Interviewer: The target is the NIF system FeS cluster assembly NifU C-terminal domain-containing protein from a Thermoprotei archaeon: MRPNNCKASYGDRYEKNRASPNIMDALREKIERAIDIYNRYRAPEAIASLISIDNKKVIIKFKGPFCVGCGISDWIEDFKYVLLEEFGMDTEIMELKEVRNEDSRWIIAIFKLLNP

The starting nanobody, numbered sequentially, is: QVQLVETGGGLVQTGGSLRLSCKASGRTFGVLAMGWFRQAPGKERDFVAKIAAYSSYTTYADSVKGRFTISRDNASNMVYLLMNNLKPEDTAVYYCAAARLRFSGGRFRYVFDYWGQGTQVTVSS

Designer: All structures and binding changes here are computed predictions, not measurements.

Interviewer: Can R107K, in the binder's CDR3, be regarded as beneficial?

Designer: No, it is predicted to be inconsequential, so the baseline stays. Arginine forms salt bridges with target D74 and D78, while lysine only grazes D78. Those bridges appear dispensable here.

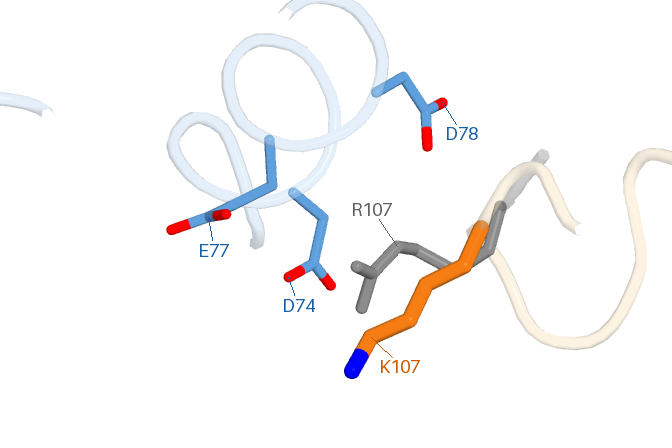
R107K near target D74, E77 and D78, with the old side chain gray, the new one orange and target residues blue. In every panel, a dashed line is a polar contact in that particular model; a bond that most other predictions lack is treated as absent in the text.

Interviewer: Is A52F, in CDR2, an upgrade?

Designer: No, it's a large predicted downgrade. Alanine rests against target E86, possibly leaving no room for a ring, but the variant cannot be placed reliably.

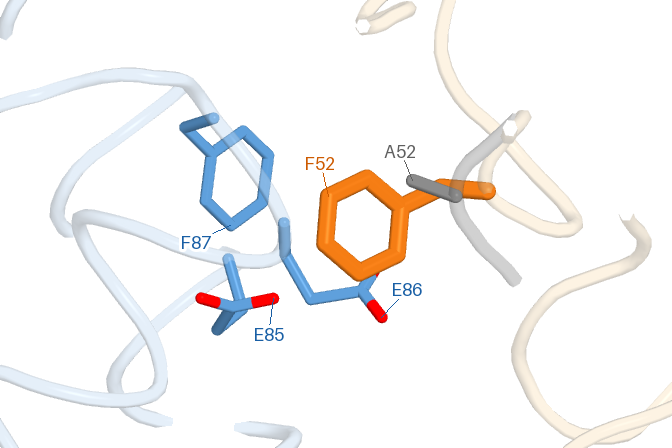
A52F, overlaid on the earlier pose, beside target E85, E86 and F87.

Interviewer: How does S55F, also in CDR2, affect the favourability of binding?

Designer: It drops sharply in the prediction. Serine hydrogen-bonds to the backbone of target E86 and touches F87. Phenylalanine lacks that hydroxyl and may be too bulky, though its placement is uncertain.

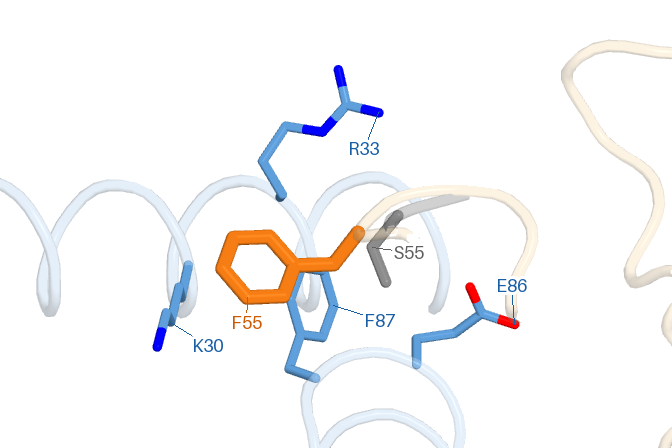
S55F near target R33, E86 and F87.

Interviewer: What does F103S+Y110A, in CDR3, do to affinity?

Designer: It greatly lowers predicted affinity. Binder F103 lies against target R42, while binder Y110 contacts and hydrogen-bonds to Y81 and E86 and touches E85. Both rings go at once and no dependable pose emerges, so I can't apportion blame.

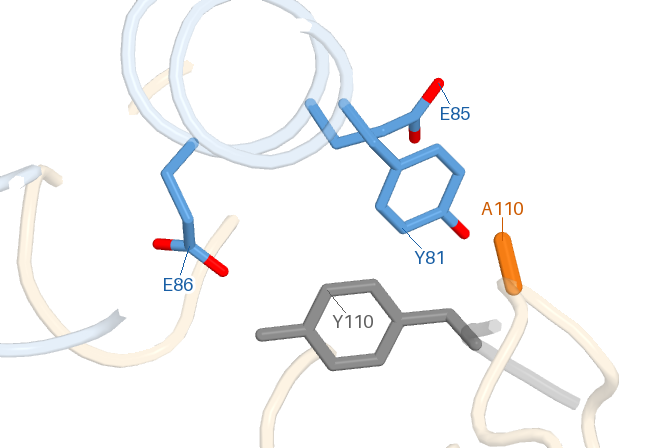
Y110A, overlaid on the earlier pose, beside target Y81, E85 and E86.

Interviewer: Would F103Y leave the nanobody binding any differently?

Designer: No, essentially no differently in the model. Tyrosine keeps the contact with target R42 and adds hydrogen bonds to R42 and E45, which perhaps only replace bonds to water. The baseline stands.

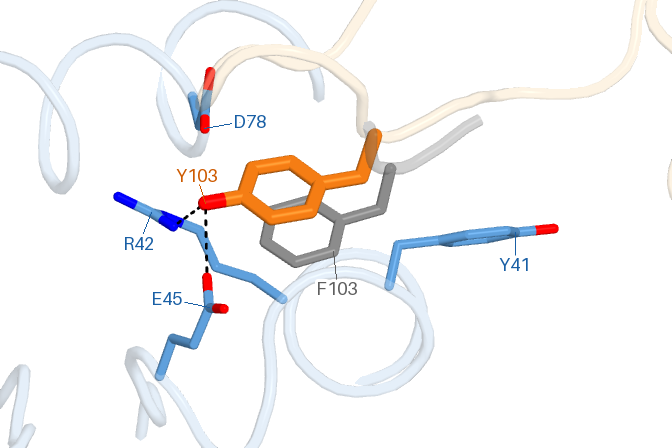
F103Y near target R42 and E45, with the old binder overlaid on the new pose.

Interviewer: What happens to affinity when Y57W enters CDR2?

Designer: Predicted affinity falls. Tyrosine lies across target E86, F87 and G88, where a helix gives way to a loop. The broader tryptophan may fit poorly, but there is no trustworthy pose to confirm that.

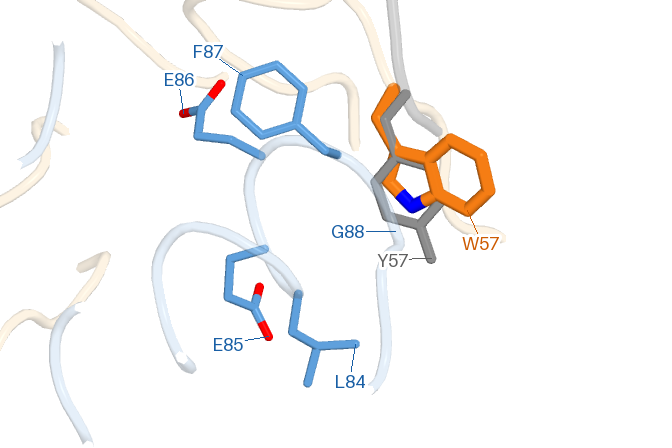
Y57W beside target E86, F87 and G88.

Interviewer: Is L101F, in CDR3, beneficial?

Designer: No, it makes little predicted difference and isn't kept. Leucine touches target Y41 and Y81. Phenylalanine leaves Y41 and adds I37, V82, E85 and E86, while binder Y57 loses contact with E86. The gains and losses may cancel.

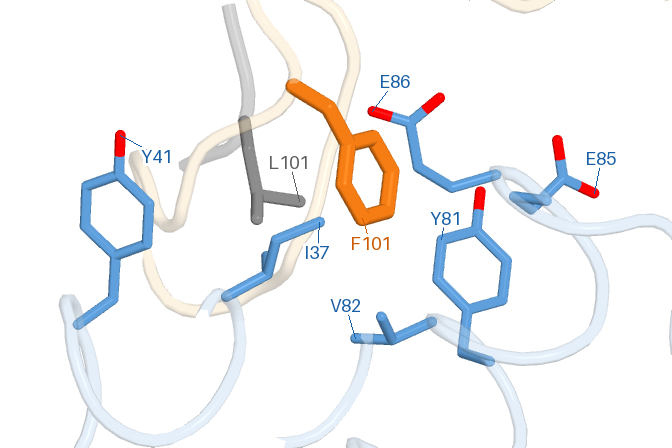
L101F among target I37, Y41, Y81, V82 and E86.

Interviewer: Is F103D an upgrade over the baseline?

Designer: Yes, it's a predicted upgrade and becomes the baseline. A ring resting against target R42 gives way to a salt bridge with it. That arginine seems better served by an opposite charge than by either aromatic residue.

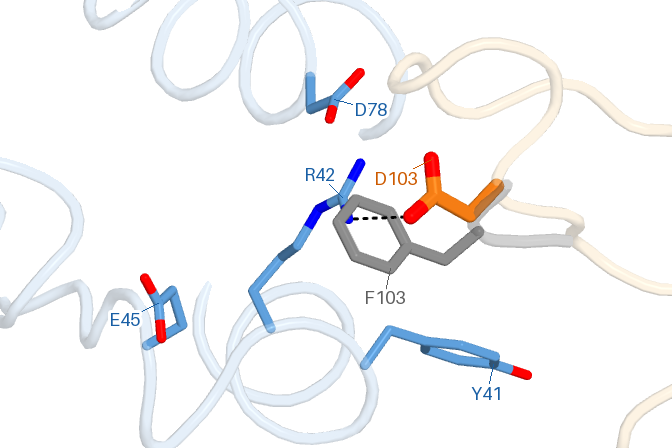
F103D near target Y41, R42 and E45.

Interviewer: How does G106T, in CDR3, affect the favourability of binding?

Designer: It goes down in the model. Glycine skims target R42 and D78, and threonine skims R42 and D74. Binder R107 trades its D78 salt bridge for one with E77 and stops nestling against D74, while binder L101 loses target Y81. A side chain here may distort the loop.

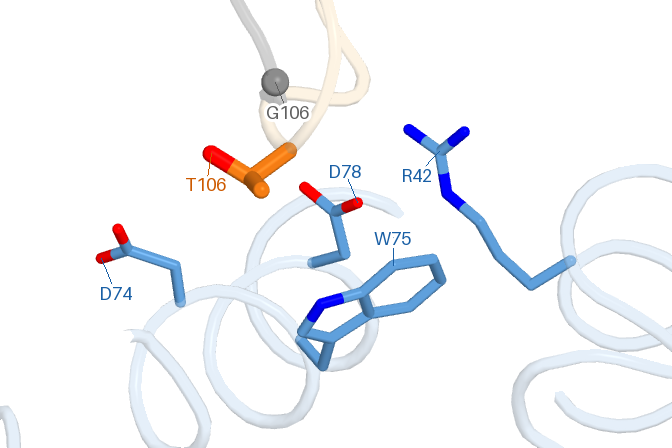
G106T near target R42, D74 and D78.

Interviewer: What does F108Y, also in CDR3, do to affinity?

Designer: It lowers predicted affinity. Phenylalanine sits among target Y38, Y41, R42, D78, Y81 and V82. Tyrosine leaves Y38 and R42 for I37 and E85 and hydrogen-bonds to E86. Binder S55 gains contacts, but A53, L101 and R107 lose some. The hydroxyl may draw the ring out of place.

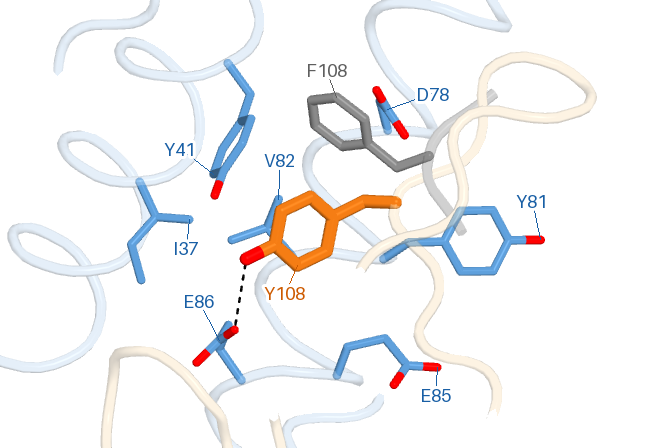
F108Y among target I37, Y41, Y81, V82 and E86.

Interviewer: Would Y54F, in CDR2, change binding?

Designer: Yes, it is expected to bind far more weakly. Tyrosine touches target I37 and E86, bonds through its backbone to R33 and E86, and hydrogen-bonds to R40 and Y41. The variant's pose is unresolved, but only the hydroxyl is removed, suggesting those last bonds matter.

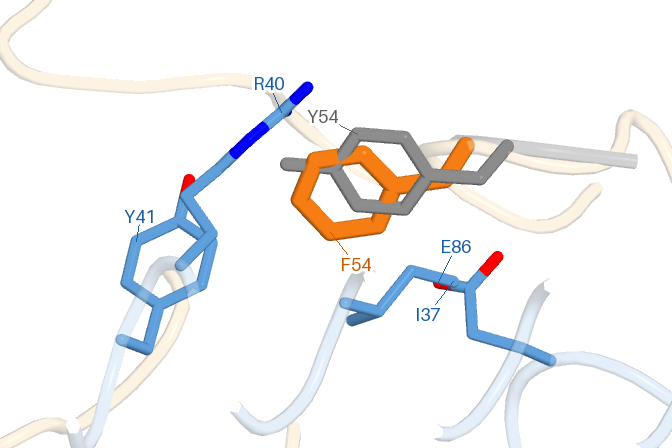
Y54F near target I37, R40, Y41 and E86.

Interviewer: What happens to affinity with G106R?

Designer: Computed affinity falls. Arginine reaches target W75, which glycine doesn't, but binder R107 loses its D78 bridge and close fit against D74, and binder L101 loses Y81. Threonine causes the same losses, so the loop probably prefers glycine's small size or flexibility.

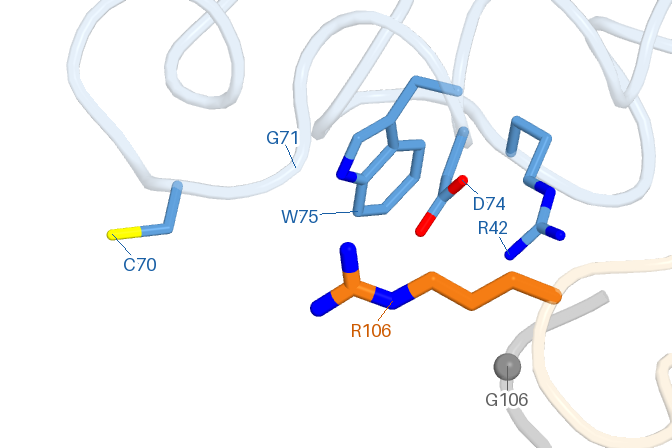
G106R near target D74 and W75, with the old binder overlaid on the new pose.

Interviewer: Can Y54I be regarded as beneficial?

Designer: No, it is predicted to be detrimental. Like phenylalanine, isoleucine cannot make tyrosine's side-chain hydrogen bonds to target R40 and Y41. With its pose uncertain, I can't explain why it costs less.

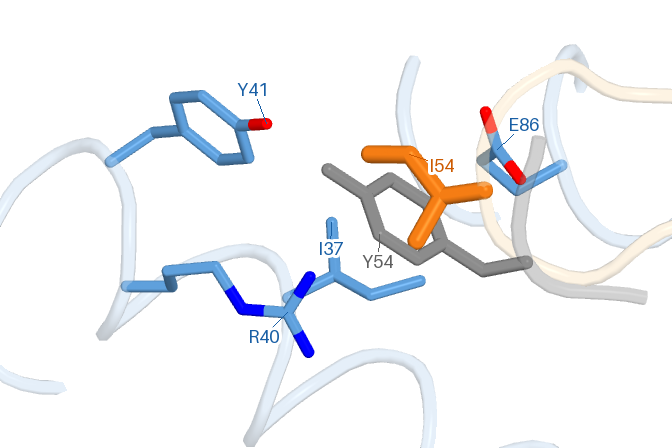
Y54I near target I37, R40, Y41 and E86.

Interviewer: Is S55A+F108Y an upgrade?

Designer: No, it's a predicted downgrade. Binder A55 loses the hydroxyl but still touches target F87 and bonds to E86 through its backbone. Binder Y108 again shifts toward target I37 and E86. F108Y alone also does worse, so alanine's own effect is unclear.

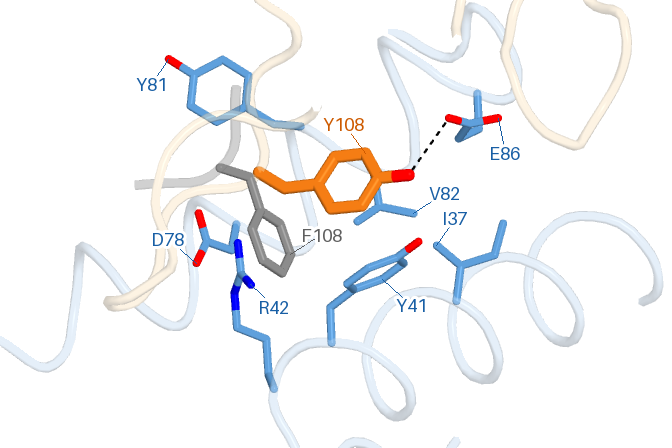
F108Y, from the double mutant, among target I37, Y41, Y81 and E86.

Interviewer: How is the favourability of binding affected by L101V?

Designer: It is computed to go down. Valine keeps target Y41 but misses Y81, probably being too short. Binder Y54 loses its hydrogen bond to Y41 and binder R107 its bridge to D78, despite new bonds from binder S55 and R102.

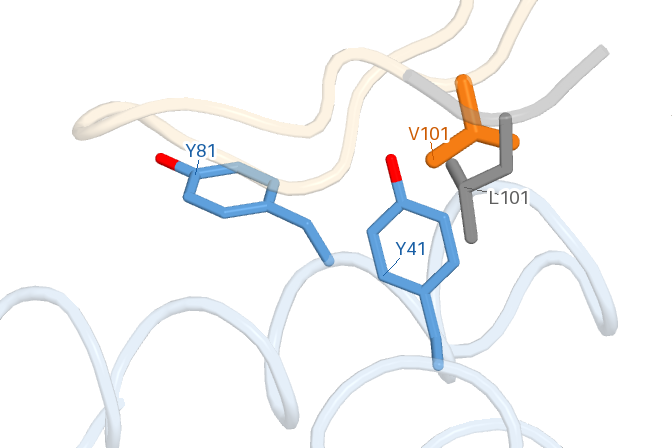
L101V beside target Y41 and Y81.

Interviewer: What does F108L do to affinity?

Designer: It raises predicted affinity greatly, giving a new baseline. Leucine keeps target Y41, R42 and the backbone bond to D78, but gives up Y38, Y81 and V82. Binder S55 gains a backbone bond to E86. The contacts don't readily explain so large a gain, though a smaller nonpolar group may seat more comfortably than either ring.

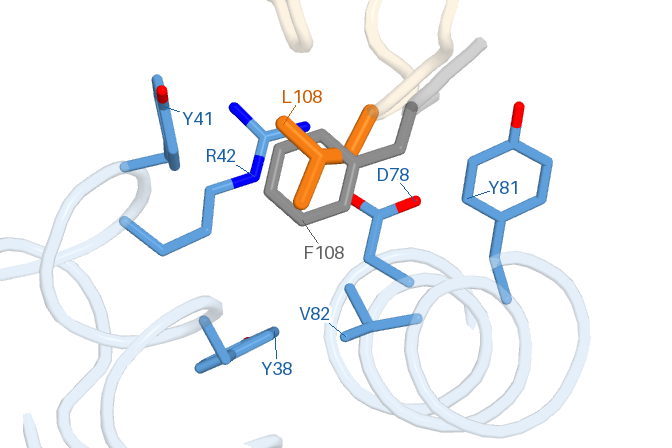
F108L among target Y41, R42, D78 and Y81.

Interviewer: Would L101Y bind differently from this baseline?

Designer: Yes, more weakly in the prediction. Leucine now touches only target Y41. Tyrosine adds I37, Y81, V82 and a hydrogen bond to E86, but binder A53 loses its backbone bond to E86 and binder Y57 loses E85. The area may be getting crowded.

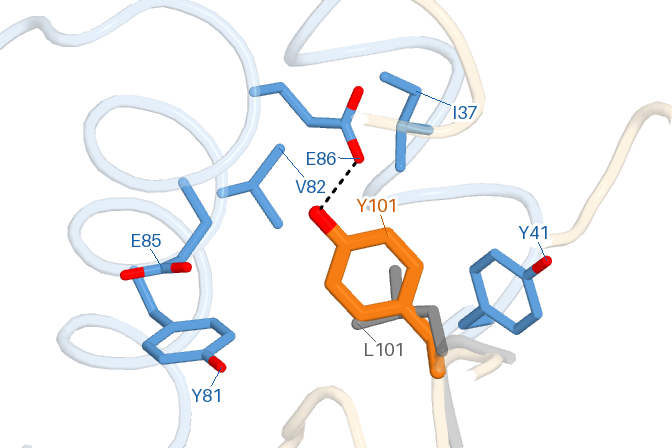
L101Y among target I37, Y41, Y81, V82 and E86.

Interviewer: What happens to affinity with L101Y+Y110I?

Designer: Predicted affinity rises, and both mutations are kept. Binder Y101 again reaches target I37, Y41, Y81 and E86. Binder I110 keeps the backbone bond to Y81 and touches E85, giving up tyrosine's hydrogen bond to E86. Binder R109 gains a salt bridge with D78. Since L101Y alone does worse, Y110I helps in this setting, perhaps by ending competition between two tyrosines for E86. Y110I alone is untested.

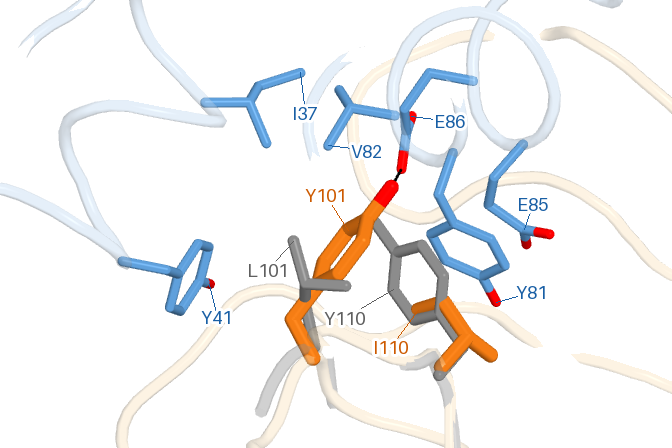
L101Y+Y110I near target I37, Y41, Y81, E85 and E86.

Interviewer: Which design comes out best?

Designer: The one carrying L101Y+F103D+F108L+Y110I, with a confidently modelled interface and far better predicted binding than the start: QVQLVETGGGLVQTGGSLRLSCKASGRTFGVLAMGWFRQAPGKERDFVAKIAAYSSYTTYADSVKGRFTISRDNASNMVYLLMNNLKPEDTAVYYCAAARYRDSGGRLRIVFDYWGQGTQVTVSS

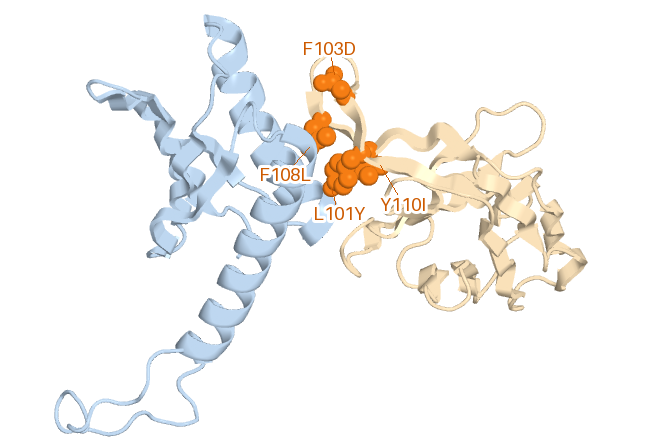
The final complex, with the target pale blue, the binder pale orange and the changed side chains as orange spheres.

Interviewer: What does this target want from a binder?

Designer: The predictions favor a close fit to its helical surface around Y41, Y81 and E86, with complementary charges nearby. In CDR2, that means small residues at 52 and 55, Y54 with its hydroxyl toward target R40 and Y41, and Y57 over the end of the helix. Binder K50 pairs with target E85, though it is never varied.

In CDR3, they favor aspartate at 103 facing target R42, glycine at 106, leucine at 108, and tyrosine at 101 when paired with isoleucine at 110. Binder R107 and R109 meet target D74 and D78, although lysine serves about as well at 107.

They disfavor added bulk at binder positions 52, 55 and 57, losing the hydroxyl at 54, threonine or arginine at 106, valine at 101, tyrosine at 108, and tyrosines at both 101 and 110. Extra contacts alone do not promise better predicted binding, especially when neighbouring residues lose theirs.